Biochemist: The target is a DUF309 domain-containing protein from Nautiliaceae, possibly just one domain of it: MNEFEKYKQYIINGQYFEAHEVLEEVWQELRKTDDEIQWAYKGLINAAVAMELKKRKRKEEVYKMVWGNFEKYRKFYELSEEIKKTAEFAEKYKPF

The starting binder is a 122-residue nanobody: QVQLQESGGGLVQAGGSLRLSCAASGNLASLNIMGWYRQAPGKEREFVASISSDGRTLYADSVKGRFTISRDNAKNTVYLQMNSLKPEDTAVYYCAVYLLTVGSTIIEYEYWGQGTQVTVSS

Folding the sequences together gives this model.
């Protein structure tokens, strides 16, 4: 399974921390480059972090603000069909 | 460590205005949320407004249209402009900073100021 398939499977299982980890590992290498795809990864990471913060019972204003970062990077989800579908999937799990 | 210093509280007549400031000392994580909470006597502390490091804002319904939050990132300072004040806005106002660091783990820090009294007379 590639990282996006793992991400989605972890989210289905309620393992939002693990979902963020699988993309974080790739993003750490991407952030050393000029590749715009890094911002798509950062957006998907923030979606999972927002879900995790709600699971941890943090205040709504906290995870709403983190989810805002997922929305901030929306234009980068068009960089590949796989990322676009992964972002559409993540949208279904919006934690508010 | 982050230390918070509030200022700008005081006594004001209903319909008046006040501007609160809160300066944060120390290094803030790239993802941070600065905000204001308030606590009236005999009530639980309640959310007022917050602003993220990229300028996105959130307001409690009770203050929408009357209060404006802003920040100066160069000074690590958050402001709360309070207009059309009502006696029910009387409370101790607390500055808060939430830091989030995301890496191999998710690390959260929450810091609070000492509070500044706002009193709105009728």
């Amino acid at each position: 399974m590639n990282e996006f398939e793992k991400y989605k499977q972890y989210i289905i299982n309620g393992q939002y921390f693990e979902a963020h980890e699988v993309l974080e590992e790739v993003w750490q290498e991407l952030r050393k480059t000029d590749d715009e795809i890094q911002w798509a990864y950062k957006g998907l990471i923030n979606a999972a972090v927002a879900m995790e913060l709600k699971k941890r019972k943090r205040k709504e204003e906290v995870y709403k603000m983190v989810w805002g970062n997922f929305e901030k990077y929306r234009k980068f989800y068009e960089l590949s069909e796989e990322i676009k579908k992964t972002a559409e999937f993540a949208e279904k799990y919006k934690p508010f | 460590q982050v230390q918070l210093q509030e200022s700008g509280g005081g006594l004001v007549q209903a319909g008046g205005s006040l501007r609160l400031s809160c300066a944060a000392s120390g290094n803030l994580a790239s993802l941070n949320i600065m905000g204001w909470y308030r606590q009236a006597p005999g009530k639980e502390r309640e959310f007022v407004a917050s602003i993220s490091s990229d300028g996105r804002t959130l307001y409690a319904d009770s203050v929408k249209g009357r209060f404006t939050i802003s920040r100066d990132n160069a000074k690590n300072t958050v402001y709360l402009q309070m207009n059309s004040l009502k006696p029910e806005d009387t409370a101790v106002y607390y500055c808060a900073v939430y830091l989030l660091t995301v890496g191999s783990t998710i690390i959260e820090y929450e810091y609070w100021g000492q509070g500044t009294q706002v009193t709105v007379s009728s």

Where does it sit?

Structural biologist: On a mostly helical surface, with acidic residues such as E24, E25 and E61, hydrophobic ones such as F17, V49, V62 and M65, and a loop carrying R58 and K59. Numbering is sequential along each chain, with no antibody scheme. All the structures and binding outcomes here are computed, not measured. Each design mutates the template, meaning the best design so far.

Biochemist: Do the CDR3 mutations Y98R and T105M give the target a stronger partner?

Structural biologist: No, a much weaker one is predicted. In the template, Y98 packs against target V62, and T105 grazes target F17 and H20. The variant cannot be placed reliably. A charge beside valine may be unfavorable, but either mutation could be responsible.

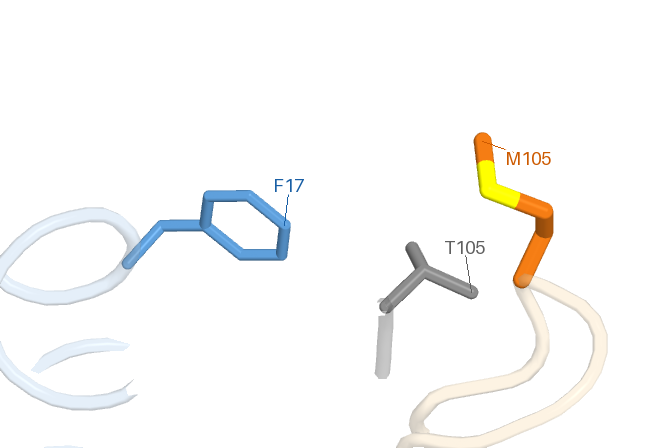
T105M near target F17, with the variant laid onto the earlier design's pose; in close-ups, old side chains are gray, new ones orange and target residues blue. Here and below, any dashes link polar atoms that lie close in one sampled model; the discussion ignores those that don't recur across predictions.

Biochemist: Could R56K with L58R, in CDR2, boost binding?

Structural biologist: No, they likely reduce it. Binder R56 lies against target G68 and hydrogen-bonds to its backbone, while L58 rests on target E61. Lysine may not reproduce that bond, though the new pose is too uncertain to tell.

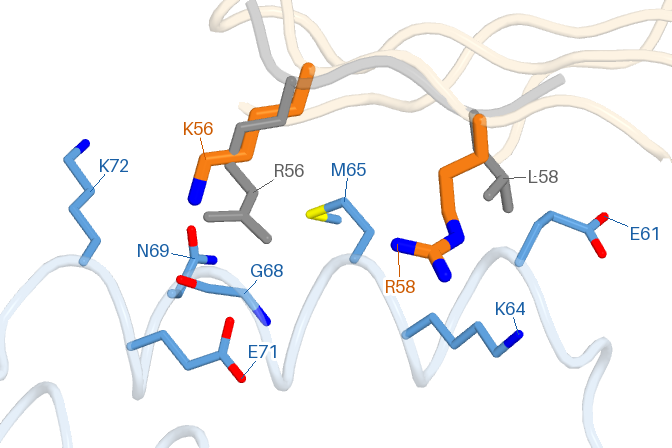
R56K and L58R, with target E61, K64, M65 and G68.

Biochemist: Does I106L, in CDR3, loosen the binder's hold?

Structural biologist: Yes, the predicted hold is reduced. I106 nestles among target F17, H20, V49 and E52, and with leucine no dependable pose emerges. The two are equal in size but branch differently, so shape may matter here.

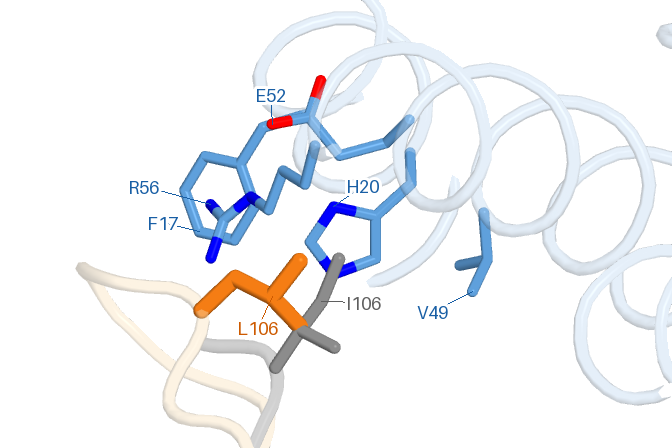
I106L, with target F17, H20, V49 and E52.

Biochemist: Is the variant with D54N in CDR2 and Y98F a poorer binder?

Structural biologist: Yes, far poorer in the prediction. Asparagine lacks the charge behind D54's salt bridge to target K72, and phenylalanine removes the hydroxyl from the ring beside target V62. The pose is unresolved, and either loss could matter.

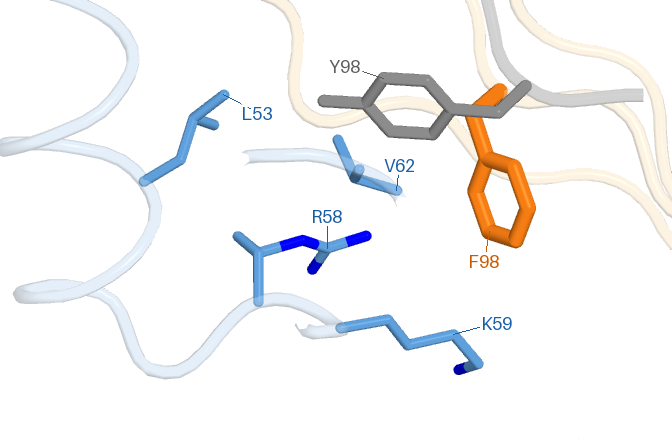
Y98F, with target L53, R58, K59 and V62.

Biochemist: Is D54T with Y98W predicted to be the better binder?

Structural biologist: No, it is predicted to be much worse, with no trustworthy pose. Threonine also cannot form a salt bridge with target K72, and tryptophan brings more bulk to target V62. Their effects cannot be separated.

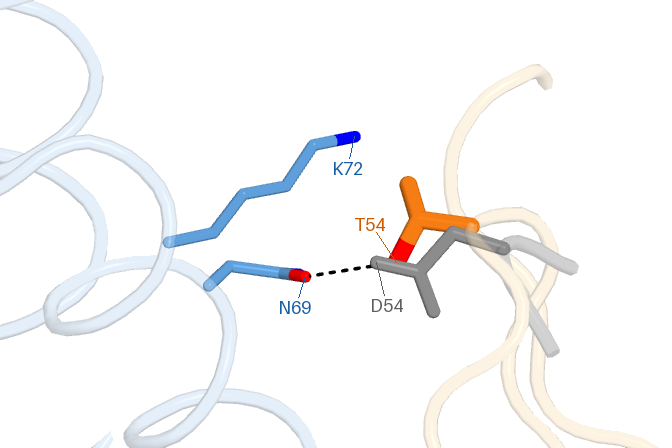
D54T, with target N69 and K72.

Biochemist: Do S52E in CDR2 and T105V make a stronger partner?

Structural biologist: No, the model gives a much weaker one and cannot settle on a pose. S52 sits against target M65, where a carboxylate may be unwelcome. Valine also removes T105's hydroxyl, at the fringe of target F17 and H20.

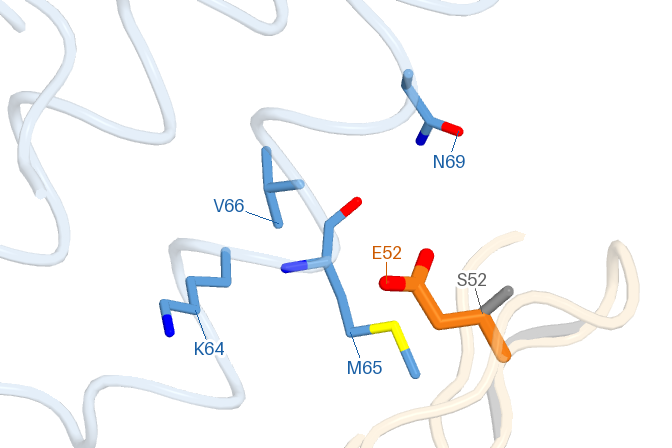
S52E laid onto the earlier design's pose, with target K64, M65, V66 and N69.

Biochemist: Could S52A and Y98K strengthen binding?

Structural biologist: No, they likely weaken it greatly, and the new contacts are unknown. Alanine is a modest change beside target M65, whereas lysine replaces the ring on target V62 with a flexible, charged chain. I suspect the lysine, without proof.

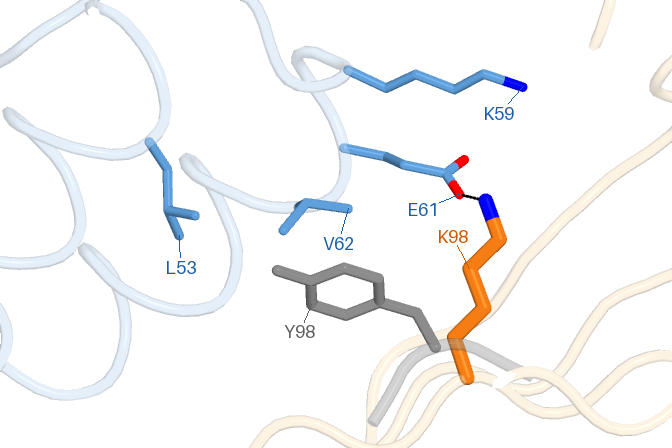
Y98K, with target L53, K59, E61 and V62.

Biochemist: Does E108D, in CDR3, reduce the hold?

Structural biologist: Yes, the computed hold is weaker. E108 forms salt bridges with target R56 and R58 and packs along the latter. Aspartate keeps the charge but is one carbon shorter, so reach probably matters, although the variant has no reliable pose.

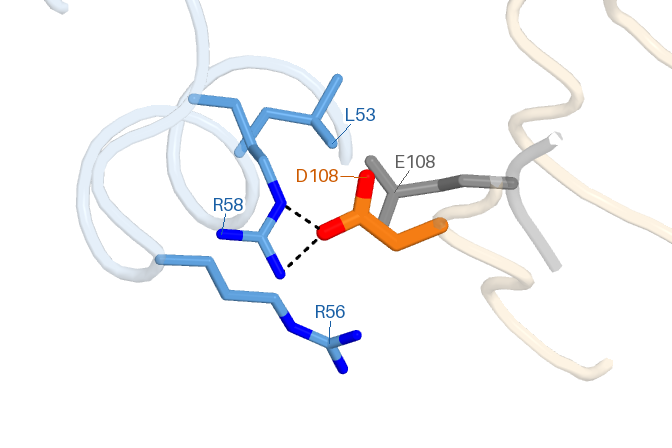
E108D, with target L53, R56 and R58.

Biochemist: Is S52W with I106L a poorer binder than the template?

Structural biologist: No, it is predicted to be about equivalent. W52 keeps serine's contact with target M65 and adds K64. L106 retains target F17, V49 and E52, trading H20 for R56. Since I106L alone scores worse, the tryptophan seems to compensate, perhaps through its broader surface. The template is still the starting design.

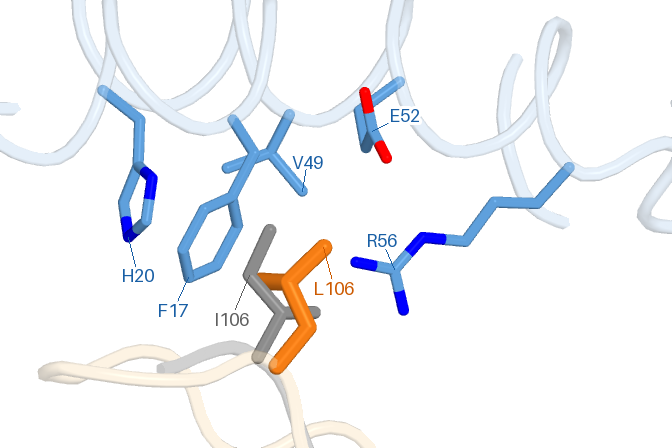
I106L, with target F17, H20, V49, E52 and R56.

Biochemist: Is the R56L and E108S variant predicted to bind better?

Structural biologist: No, it is predicted to be far worse and has no clear pose. Leucine's side chain cannot hydrogen-bond to the backbone of target G68, and serine cannot replace the salt bridges to target R56 and R58. Losing both anchors plausibly explains it.

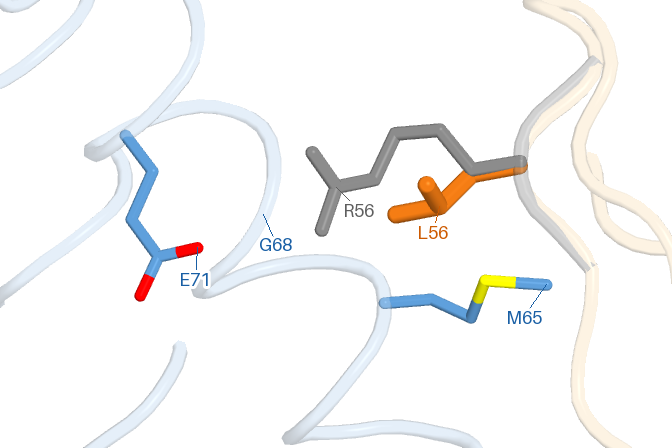
R56L laid onto the earlier design's pose, with target M65, G68 and E71.

Biochemist: Do S104N and I106S, both in CDR3, offer a stronger partner?

Structural biologist: No, a weaker one is expected, and its placement is uncertain. S104 only brushes target F17, H20 and E21. I106 has more to lose, since a small polar serine would probably leave target F17 and V49 poorly covered.

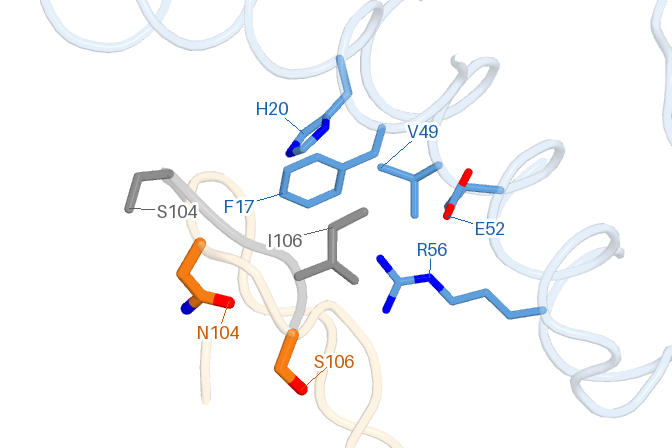
I106S and S104N, with target F17, H20, V49 and E52.

Biochemist: Could L99D and T105R, also in CDR3, boost binding?

Structural biologist: Yes, they likely do. Position 99 has no persistent target contact before or after, and R105 merely skims target F17, where threonine skims F17 and H20. The contacts don't explain the gain. Both mutations go into the new template.

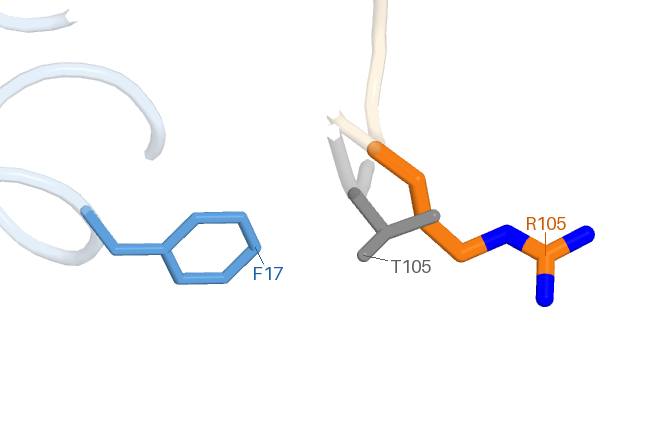
T105R, with target F17.

Biochemist: Does I106V loosen this template's hold?

Structural biologist: Yes, the modelled hold is greatly reduced. I106 now packs against target F17, V49 and E52, and valine yields no convincing pose. Being one carbon smaller, it may underfill that space.

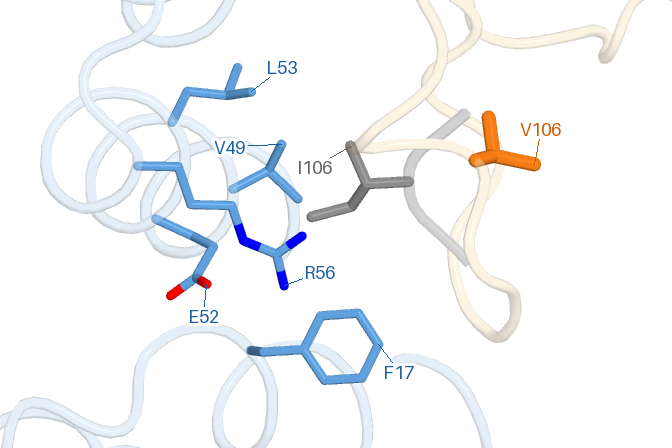
I106V, with target F17, V49, E52, L53 and R56.

Biochemist: Is L31V in CDR1 with L100K in CDR3 a poorer binder?

Structural biologist: Yes, much poorer by prediction, with its position left undefined. L31 leans on target M65, and L100 lightly touches target L53, M65 and V66. Shortening one leucine or putting a charge near those hydrophobic residues could each be costly.

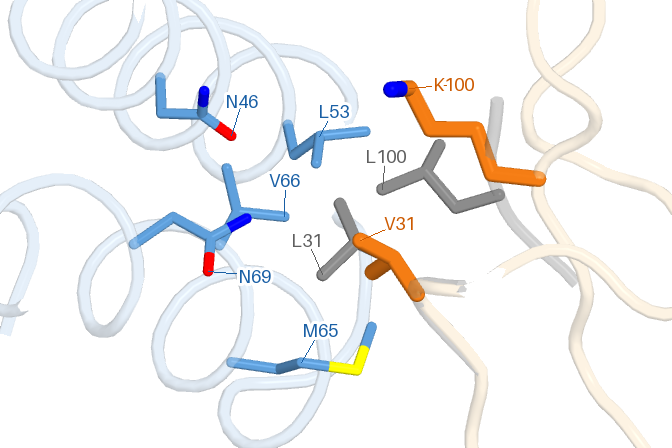
L100K and L31V laid onto the earlier design's pose, with target L53, M65 and V66.

Biochemist: Is I33V, in CDR1, predicted to be the better binder?

Structural biologist: No, it is predicted to be worse. I33 spans target E61, V62 and M65. Valine keeps E61 and M65 but loses V62, which suggests that isoleucine's extra carbon supplies useful hydrophobic packing.

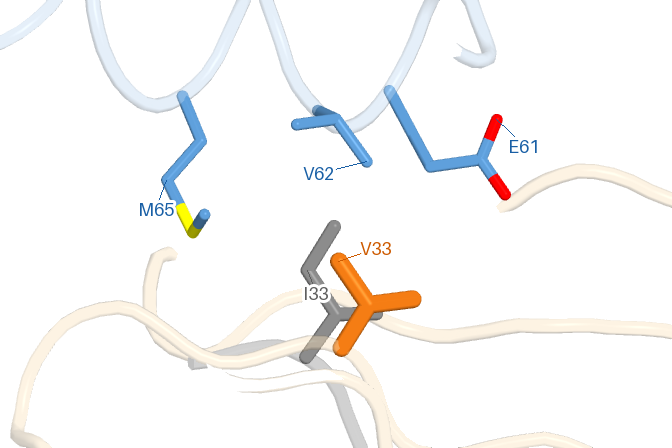
I33V, with target E61, V62 and M65.

Biochemist: Do S104Y and I106L give the target a stronger partner?

Structural biologist: Yes, a much stronger one is predicted. Serine only grazes target F17, H20, E21 and E24, whereas Y104 packs against E24, E25 and Q28. A broad ring can lie along the carbon portions of such polar side chains. L106 keeps target F17 and V49 but gives up E52. Tyrosine is the likelier source of the gain, given leucine's earlier results, but it is not tested alone. Both join the template.

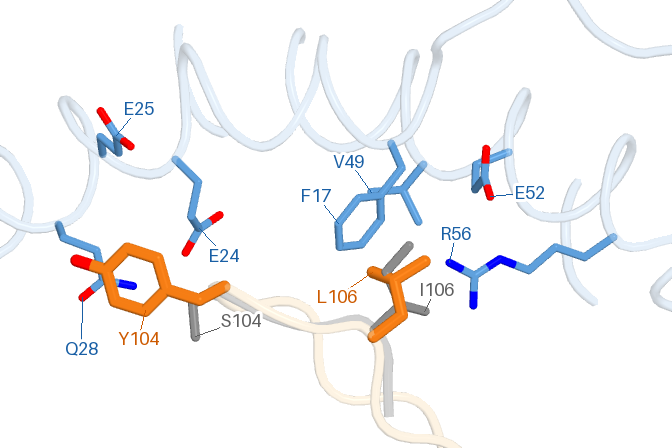
I106L and S104Y, with target F17, E24, E25, Q28 and V49.

Biochemist: Could L58Y, in CDR2, improve binding?

Structural biologist: Yes, it likely does. In this template L58 makes only glancing contact with target E61, while Y58 packs against it. The larger ring probably closes the gap. This mutation is carried forward too.

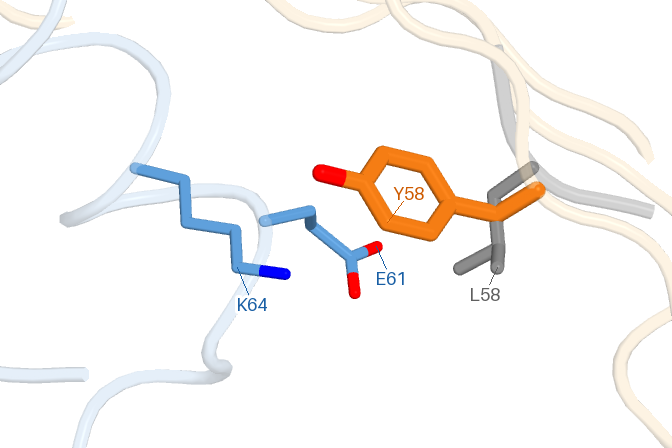
L58Y, with target E61 and K64.

Biochemist: Do I33G and Y104R reduce the hold?

Structural biologist: Yes, the predicted hold drops sharply. Glycine gives up isoleucine's packing on target E61, V62 and M65, leaving just a faint touch on M65. R104 forms a salt bridge with target E25 but loses tyrosine's packing on E24, E25 and Q28.

The neighbors shift too. Binder Y58 loses target E61, while framework F47 gains it. Framework Y37 moves its hydrogen bond from target K59 to E61 and packs on K59 instead. The new contacts apparently cannot repay the lost packing.

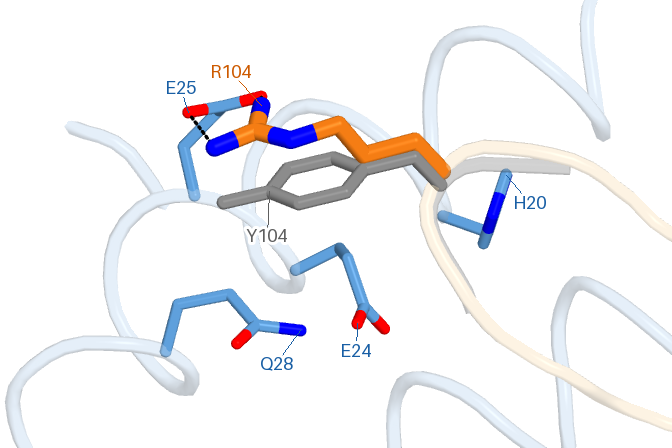
Y104R, with target H20, E24, E25 and Q28.

Biochemist: Is Y98I with Y104R a poorer binder?

Structural biologist: Yes, it is computed to be far poorer, with no credible pose. It removes the tyrosine on target V62 and the one on target E24, E25 and Q28. Isoleucine is hydrophobic, but may be the wrong shape to replace a ring. Again, the blame cannot be divided.

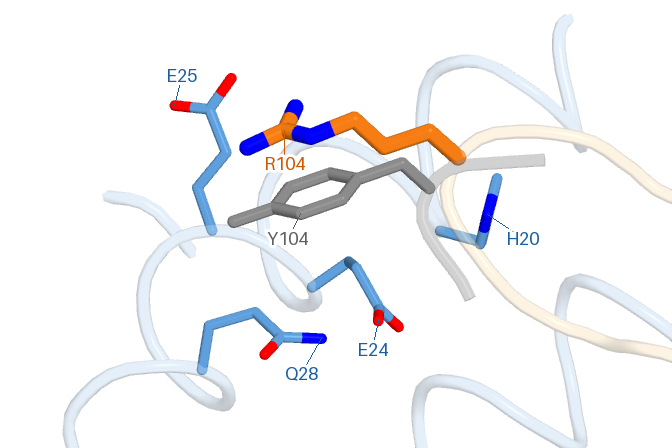
Y104R, with target H20, E24, E25 and Q28.

Biochemist: Which design is best overall?

Structural biologist: The template carrying L58Y, L99D, S104Y, T105R and I106L. It has a confidently modelled interface and is predicted to bind far better than the start. Its sequence is: QVQLQESGGGLVQAGGSLRLSCAASGNLASLNIMGWYRQAPGKEREFVASISSDGRTYYADSVKGRFTISRDNAKNTVYLQMNSLKPEDTAVYYCAVYDLTVGYRLIEYEYWGQGTQVTVSS

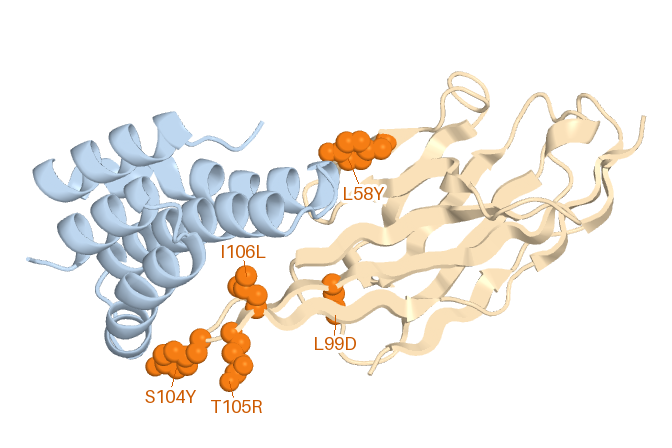
The whole final complex, with the target pale blue, the binder pale orange and side chains that differ from the start as orange spheres.

Biochemist: So what does this target want from a binder?

Structural biologist: The predictions favor well-filled packing with a few polar anchors. Around target E61, V62 and M65, they favor hydrophobic L31 and I33 and aromatic Y58 and Y98. Every replacement of Y98 fares badly, though always alongside another mutation. Binder S52 also touches M65, and tryptophan appears tolerated there.

Further along CDR3, they favor a tyrosine at 104 against target E24, E25 and Q28, V102 on target V49, and a full-sized aliphatic residue at 106 on target F17 and V49. Whether leucine serves as well as isoleucine seems to depend on the other mutations. D99 and R105 help as a pair, for reasons unknown.

The polar anchors are binder E108's salt bridge to target R58 and hydrogen bonds from the binder's G103 backbone to target H20 and from Y37 to target K59. The last two, like V102, are untested by mutation.

The predictions argue most clearly against shortening I33, I106 or E108, even by one carbon. With less certainty, since these changes come in pairs, they discourage replacing binder D54 or R56, putting charges beside the target's hydrophobic residues, or trading Y104's packing for a salt bridge.